# Antibody Fv variants against ribonuclease VapC

The target was ribonuclease VapC from Cyanobacteriota: MVNIYFLDSSALIKRYVVEIGSPWIKTLTDSQTGNSLLVVRITWVEVLSAFARRQREGGITAAEVAALIAKFRSEFNSRYRVIEVDLALVERAGELIVQYPLRAYDAVQLAAALRVQSVLTSIPETQLIFVSADNRLLDIAQSAGLRIDNPNNYP

Starting Fv: VH: QVQLVQSGAEVKKPGASVKVSCKASGYNFDPYRFNWMRQAPGQGLEWMGWIFRLIDRSTYADKFQGRVTFTLDTSISTAYMELSRLRSDDTAVYYCARQGGSDNFLEIFRMIWGQGTLVTVSS VL: DVVMTQSPLSLPVTLGQPASISCRSSQSLVNSYGYNVLHWYLQKPGQSPQLLIYLASLRDSGVPDRFSGSGSGTDFTLKISRVEAEDVGVYYCMQMAHDPWTFGQGTKLEIK

Predicted starting complex, target first:
């Protein structure tokens, strides 16, 4: 069984900013593991938003934010496979919002993960794991048929 | 509309290599699985394997393992199949086929085929 | 490897008459979602294969309704209710339930 990991922004941020579950995420995302790591294009904006918020709150300096952005930019273009946001994805996200109590970006995250799961159903001995630190989103993802995990379970 | 256009016919000598291109047009290339098949003259279809950039995986049928390599050039939306140490029984029409990548999982079992590339291996 | 066995291998048919092609697999083609991952292709002379039926019974876009597929598990059938001249070619069943993907031997349909 080969695990394919879809990381939402709440999980991915833990690779870059030390939080509960960061050791687990750093191990999961280490290039030596050979794990397949998937994100959606909007994760770029969400992670940058999280860096900027931490700077405004005094948790990191402007120089540290610049270094984080440089590292994240390099890895976003190479380490992760990025699901693009097209019209079909946006329409599916809208359907999910009508069906479940989701914020807009969470619906796009979920729609992207469900698209990947549908593609992987035809590949033997693979499974998708949706990784998020947001328990409400995880409950919805599981109800939608995704396997889930939470980095907060691994302090 | 999705269209796959393959490179032209090739004549090769035994022991050489051939690299067949498959240009995908009219869509975003990255999330789709690309398959290669071949068909020897007067014979049935044979699956050679696939490459899938989304998960950084390639699979090669055992018969071709060690002689075939699949690559992608995403900047020009082109898939490649390279077959080395050619033998006369590698004479065949080689097809690329893109597997569907829609969010409707029923569509993921459909493929769009290129027109085929005749590779002739003769001394 | 999953062996796909087609019957008959040669099928001469009179214009306007029905035709039936059988495909048997050495293993079940039902995936974990309950779908029979068995497809039917037609290869007309000098052309690349074209999809007729996917998931055992679903017609591809533009395929006439005289083509129908049925079956489950290991036994599958393609039927043509009234054969037309344009139906001439080689019919292949193909499974995508197990790696490696495999094809049947082909059934050559001819007008007699």
């Amino acid at each position: 069984m080969v695990n394919i990991y879809f990381l939402d922004s709440s999980a991915l941020i833990k690779r870059y900013v030390v939080e509960i579950g960061s050791p687990w995420i750093k191990t999961l995302t280490d290039s030596q593991t050979g794990n397949s790591l998937l994100v959606v294009r909007i994760t770029w904006v969400e992670v940058l938003s999280a860096f900027a918020r931490r700077q405004r709150e005094g948790g990191i300096t402007a120089a540290e934010v610049a270094a984080l952005i440089a590292k994240f930019r390099s890895e976003f273009n190479s380490r992760y496979r990025v699901i693009e946001v097209d019209l079909a994805l946006v329409e599916r996200a809208g359907e999910l919002i009508v069906q479940y109590p989701l914020r807009a970006y969470d619906a796009v995250q979920l729609a992207a993960a469900l698209r990947v799961q549908s593609v992987l159903t035809s590949i033997p001995e693979t499974q998708l794991i949706f990784v998020s630190a947001d328990n409400r989103l995880l409950d919805i993802a599981q109800s939608a048929g995704l396997r889930i995990d939470n980095p907060n379970n691994y302090p | 509309q999705v269209q796959l256009v393959q490179s032209g016919a090739e004549v090769k000598k035994p022991g050489a290599s051939v690299k067949v291109s498959c240009k995908a047009s009219g869509y975003n290339f990255d999330p789709y699985r690309f398959n290669w098949m071949r068909q020897a003259p007067g014979q049935g279809l044979e699956w050679m394997g696939w490459i899938f950039r989304l998960i950084d995986r390639s699979t090669y049928a055992d018969k071709f393992q060690g002689r075939v390599t699949f690559t992608l050039d995403t900047s020009i939306s082109t898939a490649y199949m390279e077959l080395s140490r050619l033998r006369s029984d590698d004479t065949a029409v080689y097809y690329c086929a893109r597997q569907g990548g829609s969010d409707n999982f029923l569509e993921i079992f459909r493929m769009i085929w290129g027109q085929g590339t005749l590779v002739t291996v003769s001394s | 490897d999953v062996v796909m066995t087609q019957s008959p291998l040669s099928l001469p048919v009179t214009l306007g008459q029905p035709a039936s092609i059988s495909c048997r697999s050495s293993q079940s083609l039902v995936n974990s979602y309950g779908y029979n991952v068995l497809h039917w292709y037609l290869q007309k002379p000098g052309q690349s294969p074209q999809l007729l039926i996917y998931l055992a019974s679903l017609r591809d876009s533009g395929v006439p309704d005289r083509f129908s597929g049925s079956g489950s598990g290991t036994d599958f059938t393609l039927k043509i209710s009234r054969v037309e001249a344009e139906d001439v070619g080689v019919y292949y069943c193909m499974q995508m339930a197990h790696d490696p993907w495999t094809f049947g031997q082909g059934t050559k349909l001819e007008i007699k």

All structures and binding outcomes here came from computational prediction, not measurement.

## H: asparagine 28 to aspartate and L: tyrosine 33 to lysine

Swapping in H:Asp28 and L:Lys33 together weakened predicted binding. (H: and L: mark the binder's heavy and light chains, each numbered sequentially; target residues have no prefix.) L:Tyr33 had rested against Thr121, while H:Asn28 only grazed Glu84. The candidate could not be placed reliably, and neither swap could be blamed alone. The starting Fv remained the parent, the best design so far.

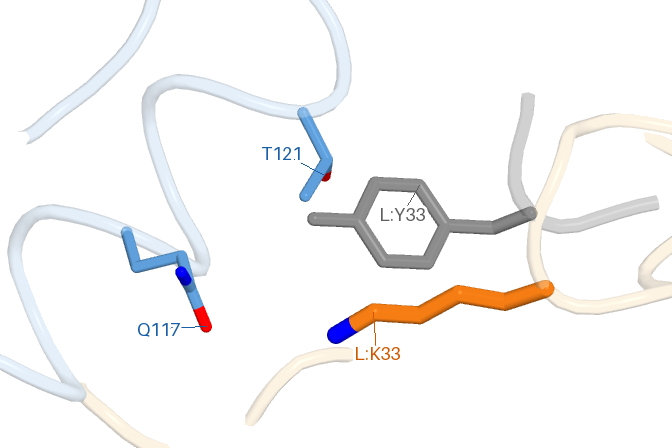
L: tyrosine 33 to lysine beside Gln117 and Thr121, with the old side chain gray, the new one orange and target residues blue. Each close-up shows one of several predicted models, with close polar atoms joined by dashes; some don't hold up in repeat predictions, and the text doesn't count them.

## H: leucine 54 to aspartate

With aspartate replacing H:Leu54, predicted binding was far weaker. The leucine, in CDR-H2, had covered a hydrophobic patch of Leu38, Ile83 and Val116. No dependable pose emerged for the candidate, but burying a carboxylate among these side chains would probably be costly.

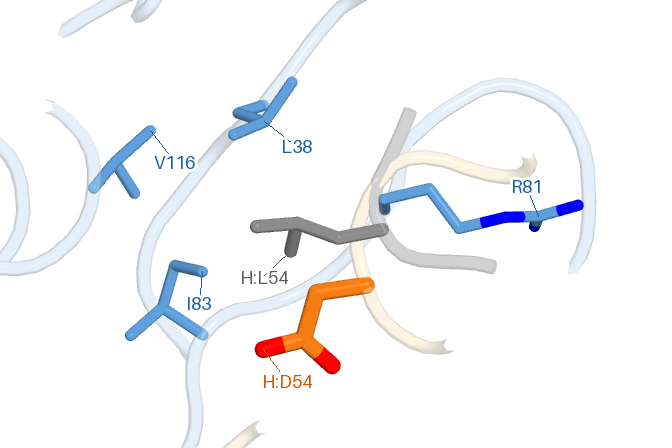
H: leucine 54 to aspartate, overlaid on the parent's pose, with Leu38, Arg81, Ile83 and Val116.

## H: isoleucine 108 to asparagine

Asparagine in place of H:Ile108 made predicted binding far stronger. The CDR-H3 isoleucine had simply leaned on Ser118 and Val119. Asparagine kept the Val119 contact and hydrogen-bonded to the side chain and backbone of Ser118, while its own backbone bonded to Ser122. New bonds also joined H:Arg33 to the Ser122 backbone and the H:Asp103 backbone to Ser118. An amide apparently suited this serine-bearing helix face, and the candidate became the parent.

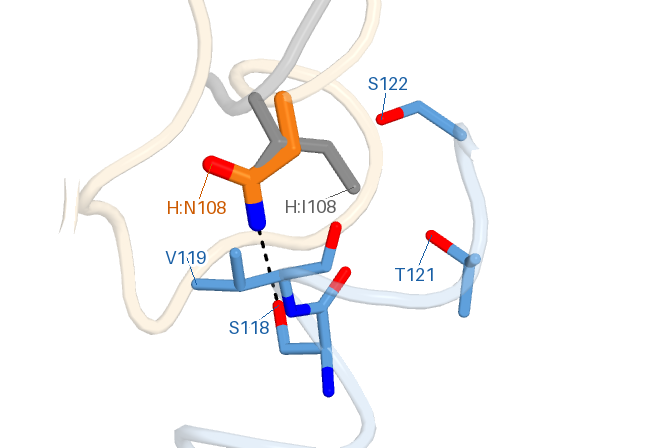
H: isoleucine 108 to asparagine, with Ser118, Val119, Thr121 and Ser122.

## H: phenylalanine 52 to isoleucine

Predicted binding weakened when H:Phe52 became isoleucine. The CDR-H2 ring had spanned Val119 and Ile123, whereas isoleucine reached only Val119. The pose shifted, and H:Arg33 also lost touch with Ile123. The shorter, beta-branched side chain may have fitted this surface poorly.

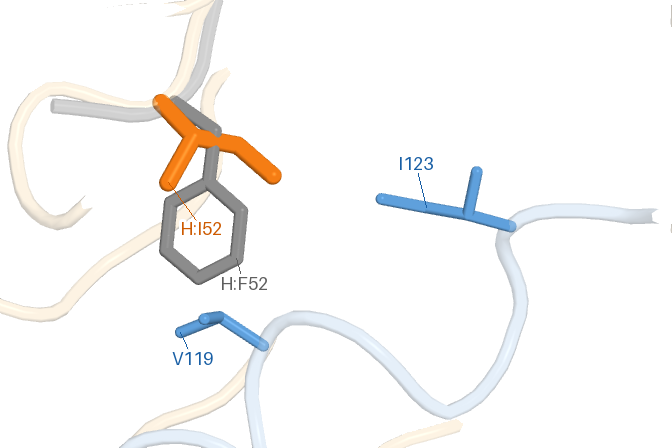
H: phenylalanine 52 to isoleucine near Val119 and Ile123, with the parent overlaid on the new pose.

## H: asparagine 108 to aspartate

Turning H:Asn108 into aspartate gave weaker predicted binding. The residue still touched Val119, but its hydrogen bonds now went to Thr121 and Ser122, leaving Ser118. Unlike an amide, a carboxylate cannot donate hydrogen bonds, which may explain the rearrangement.

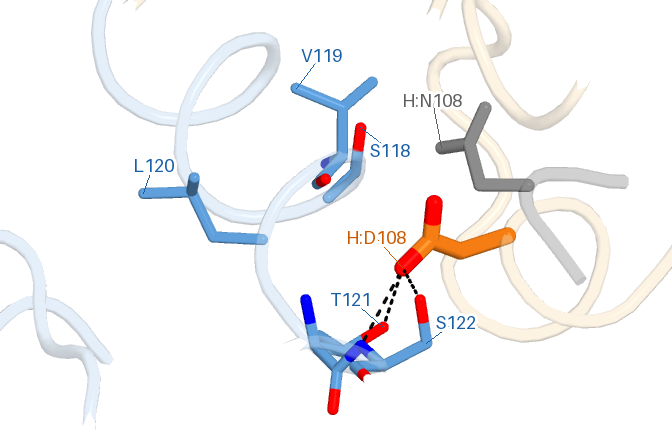
H: asparagine 108 to aspartate, with Ser118 through Ser122.

## H: isoleucine 55 to tyrosine

The candidate with tyrosine for H:Ile55 was predicted to bind much more weakly. In CDR-H2, isoleucine had nestled against Ile4 and Leu120, its backbone bonded to Ser36. Tyrosine retained only Ile4, and H:Trp50 came away from Ile123. The phenol was probably too bulky for this hydrophobic spot.

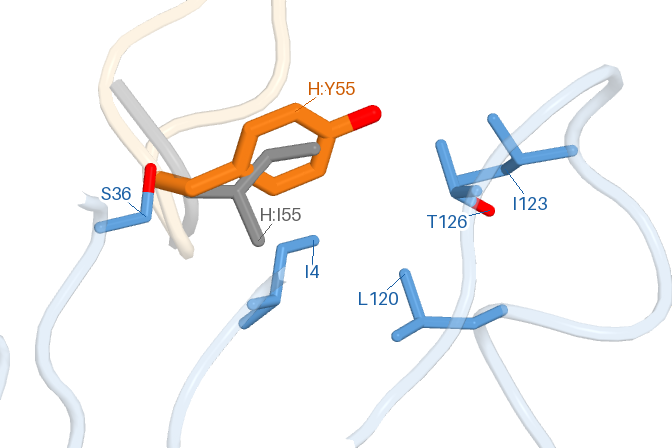
H: isoleucine 55 to tyrosine, with Ile4, Ser36, Leu120 and Ile123.

## H: serine 102 to valine

Valine instead of H:Ser102 weakened predicted binding. Both residues bonded to Ser118 through the CDR-H3 backbone, so their own contacts did not explain the result. The effect may have been indirect, as H:Asp103 lost its bond to Ser118 and H:Arg33 its bond to the Ser122 backbone.

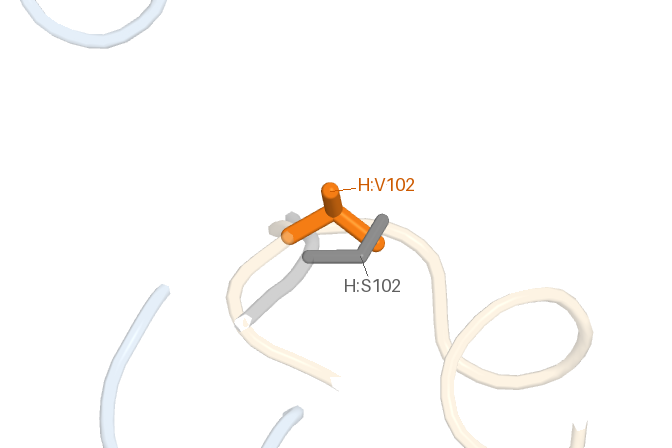
H: serine 102 to valine, with no target residue near enough to draw.

## H: arginine 53 to glutamate

Reversing the charge of H:Arg53 with glutamate left predicted binding weaker. This CDR-H2 arginine had lain against Arg81 despite their like charges. Glutamate preserved the backbone hydrogen bond to Arg81 but lost the packing and formed no salt bridge. That packing seemingly outweighed any repulsion.

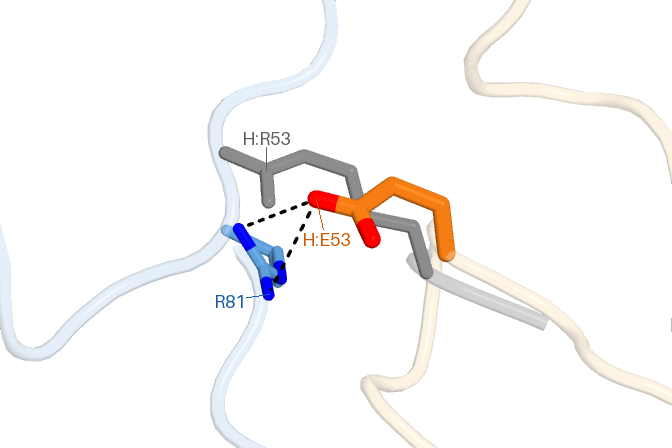
H: arginine 53 to glutamate, beside Arg81.

## H: aspartate 103 to glutamine

Predicted binding was weaker with glutamine replacing H:Asp103 in CDR-H3. Glutamine reached Arg92 and hydrogen-bonded to Arg115 and the Ala111 backbone, but gave up aspartate's salt bridge to Arg115. The charge pair was probably worth more than the wider neutral contacts.

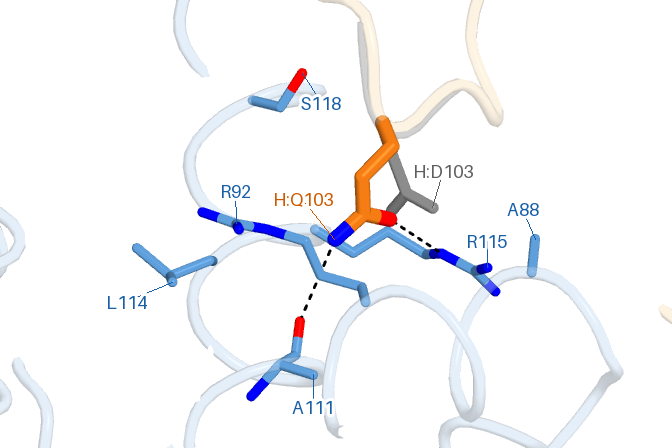
H: aspartate 103 to glutamine, with Arg92, Ala111, Arg115 and Ser118.

## H: arginine 33 to isoleucine

Exchanging H:Arg33 for isoleucine strengthened predicted binding. The CDR-H1 arginine had bonded to Ser122 and touched Ile123; isoleucine settled on Val119 instead. L:Trp101 gained contact with Ile123 and Pro124, although H:Asp103 and H:Phe105 lost backbone bonds to Ser118. Nonpolar packing apparently more than repaid the lost bonds, and the swap was carried forward.

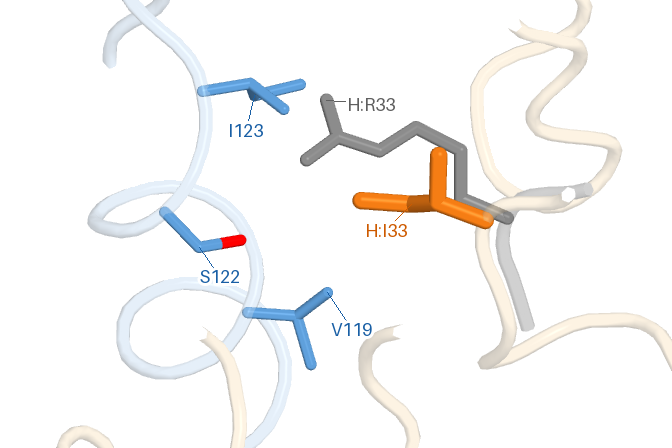
H: arginine 33 to isoleucine, with Val119, Ser122 and Ile123.

## H: glutamine 99 to proline

Proline in place of H:Gln99 led to weaker predicted binding. Glutamine had hydrogen-bonded to Ser122 from the base of CDR-H3, whereas proline made no lasting contact. H:Phe29 and H:Pro31 took over Val119 from H:Ile33 and H:Phe52, suggesting a disturbance beyond the missing bond.

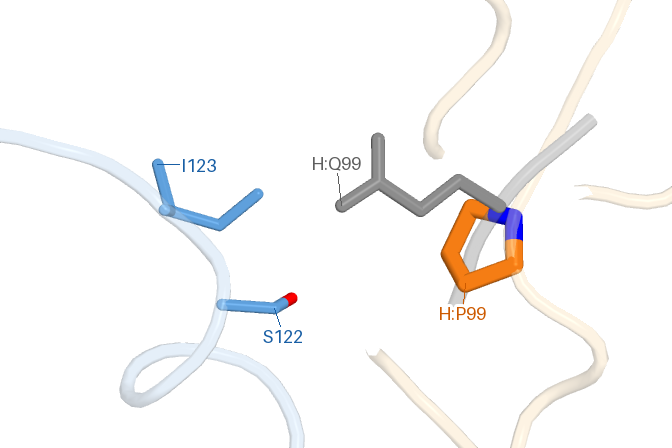
H: glutamine 99 to proline, with Ser122 and Ile123.

## H: glutamine 99 to tryptophan

When H:Gln99 became tryptophan, predicted binding was far weaker. The indole still bonded to Ser122 and also pressed against it, but CDR-H2 lost packing on Arg81, Leu120 and Val2. Accommodating the large ring may have pulled that loop out of position.

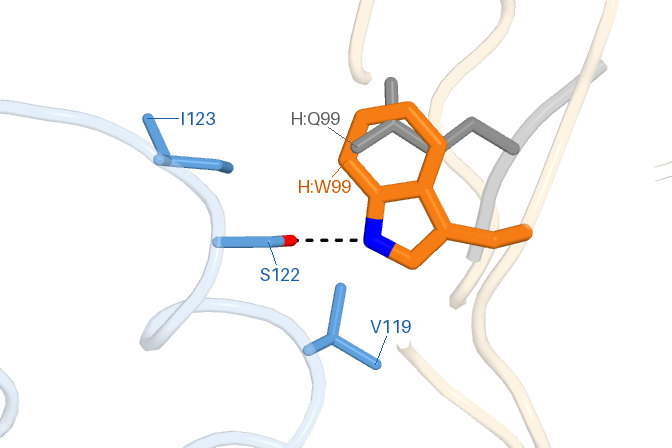
H: glutamine 99 to tryptophan, with Val119, Ser122 and Ile123.

## H: arginine 57 to glutamate

Glutamate for H:Arg57 weakened predicted binding. The CDR-H2 arginine had rested on Val2, which glutamate scarcely reached, and H:Asn108 lost its backbone bond to Ser122. Arginine's length may have mattered here.

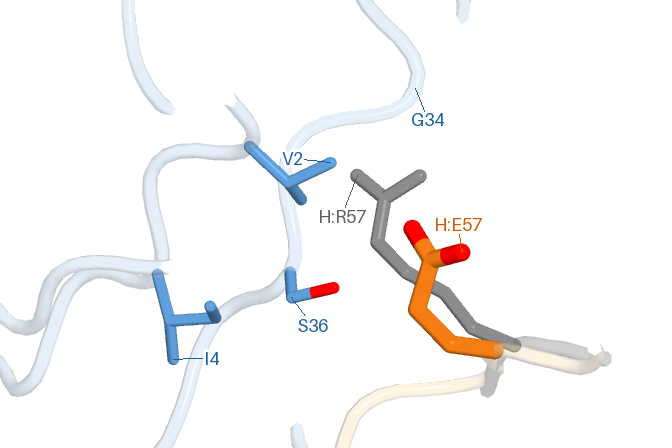
H: arginine 57 to glutamate, with Val2, Ile4, Gly34 and Ser36.

## L: tyrosine 33 to proline

Predicted binding was essentially unchanged with proline replacing L:Tyr33. The CDR-L1 contact with Thr121 disappeared and proline found no stable partner, suggesting that this contact contributed little. The parent kept its tyrosine.

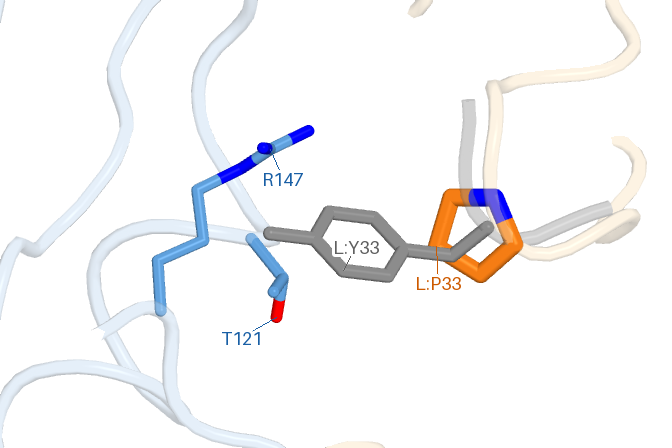
L: tyrosine 33 to proline, with Thr121 and Arg147.

## L: tryptophan 101 to tyrosine

Changing L:Trp101 to tyrosine produced stronger predicted binding. The smaller CDR-L3 ring kept Pro124 but released Ile123. Elsewhere, H:Arg57 gained hydrogen bonds to Ser36 and the Gly34 backbone, and H:Gln99 to the Ser122 backbone, while H:Asn108 lost its bond to the Ser118 side chain. Less bulk perhaps let the heavy chain seat better. This candidate became the parent.

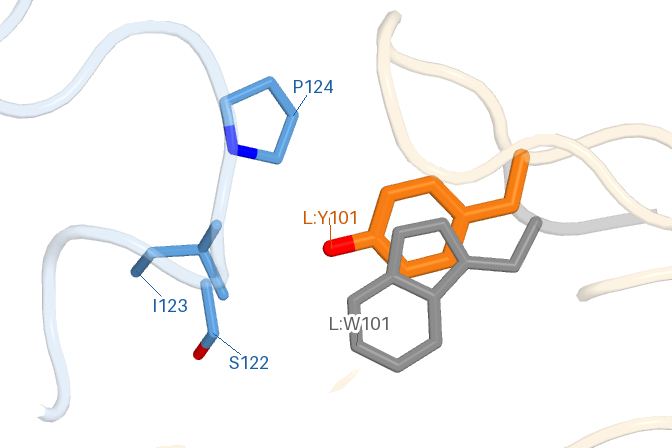
L: tryptophan 101 to tyrosine, with Ser122, Ile123 and Pro124.

## H: proline 31 to phenylalanine and L: aspartate 99 to tyrosine

Introducing H:Phe31 and L:Tyr99 together strengthened predicted binding. In CDR-H1, proline had only brushed Val119, whereas phenylalanine lay across Ile83, Arg115, Val116 and Val119. In CDR-L3, aspartate had skimmed Pro124; tyrosine covered Pro124 and Glu125 and bonded to the Pro124 backbone. H:Asn108 also regained its bond to the Ser118 side chain. Both rings plausibly filled underused surface, though their contributions could not be separated. Both swaps were kept.

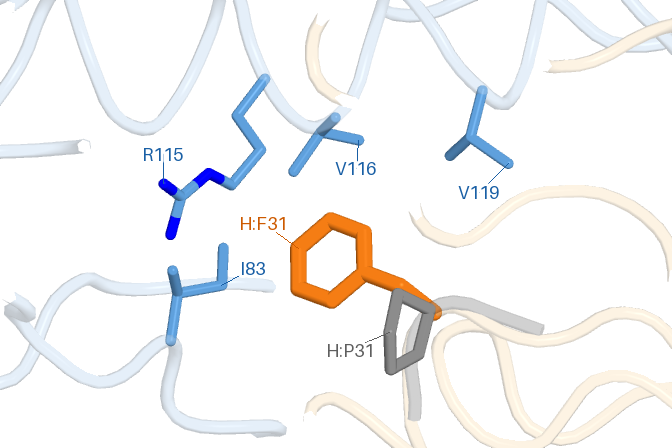
H: proline 31 to phenylalanine, with Ile83, Arg115, Val116 and Val119.

## H: phenylalanine 52 to leucine

Leucine in place of H:Phe52 left predicted binding about the same, and the parent was retained. Leucine only grazed Val119, Leu120 and Ile123, where the ring had packed, so the contacts did not explain this tolerance. Isoleucine's earlier setback may therefore have reflected its branching more than the missing ring.

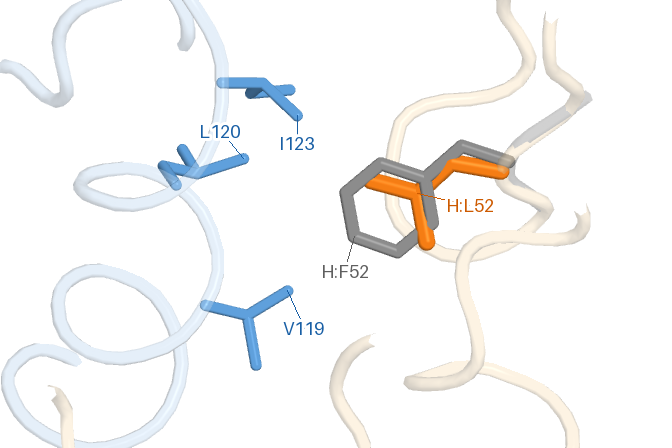
H: phenylalanine 52 to leucine, with Val119, Leu120 and Ile123.

## The resulting Fv

The best candidate carried H:Phe31, H:Ile33, H:Asn108, L:Tyr99 and L:Tyr101, and its predicted binding was far stronger than the starting Fv's, with a confidently modelled interface.

Its sequence: VH: QVQLVQSGAEVKKPGASVKVSCKASGYNFDFYIFNWMRQAPGQGLEWMGWIFRLIDRSTYADKFQGRVTFTLDTSISTAYMELSRLRSDDTAVYYCARQGGSDNFLENFRMIWGQGTLVTVSS VL: DVVMTQSPLSLPVTLGQPASISCRSSQSLVNSYGYNVLHWYLQKPGQSPQLLIYLASLRDSGVPDRFSGSGSGTDFTLKISRVEAEDVGVYYCMQMAHYPYTFGQGTKLEIK

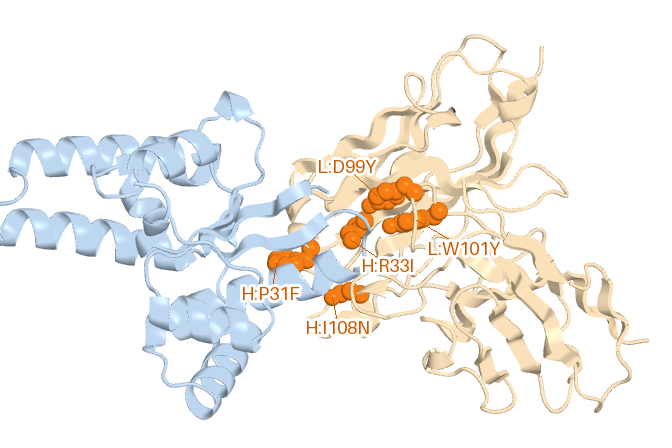
The whole final complex, with the target pale blue, the binder pale orange and side chains differing from the start as orange spheres.

## What the predictions favored

Along the target helix from Arg115 to Ser122, the predictions favored polar CDR-H3 side chains: the amides of H:Asn108 and H:Gln99 for the serines, the carboxylate of H:Asp103 for Arg115, and a small H:Ser102. The adjoining hydrophobic surface suited aliphatic H:Leu54, H:Ile55 and H:Ile33, with either H:Phe52 or H:Leu52. Long arginines, H:Arg53 and H:Arg57, did better than glutamate beside Arg81 and Val2. Near Pro124, L:Tyr101 was preferred to tryptophan, and the aromatics L:Tyr99 and H:Phe31 helped as a pair.

The swaps most worth avoiding, by their predicted cost, put an acid in place of H:Leu54 or a bulky ring in place of H:Ile55 or H:Gln99, and isoleucine was a much poorer choice than H:Asn108 against the serines.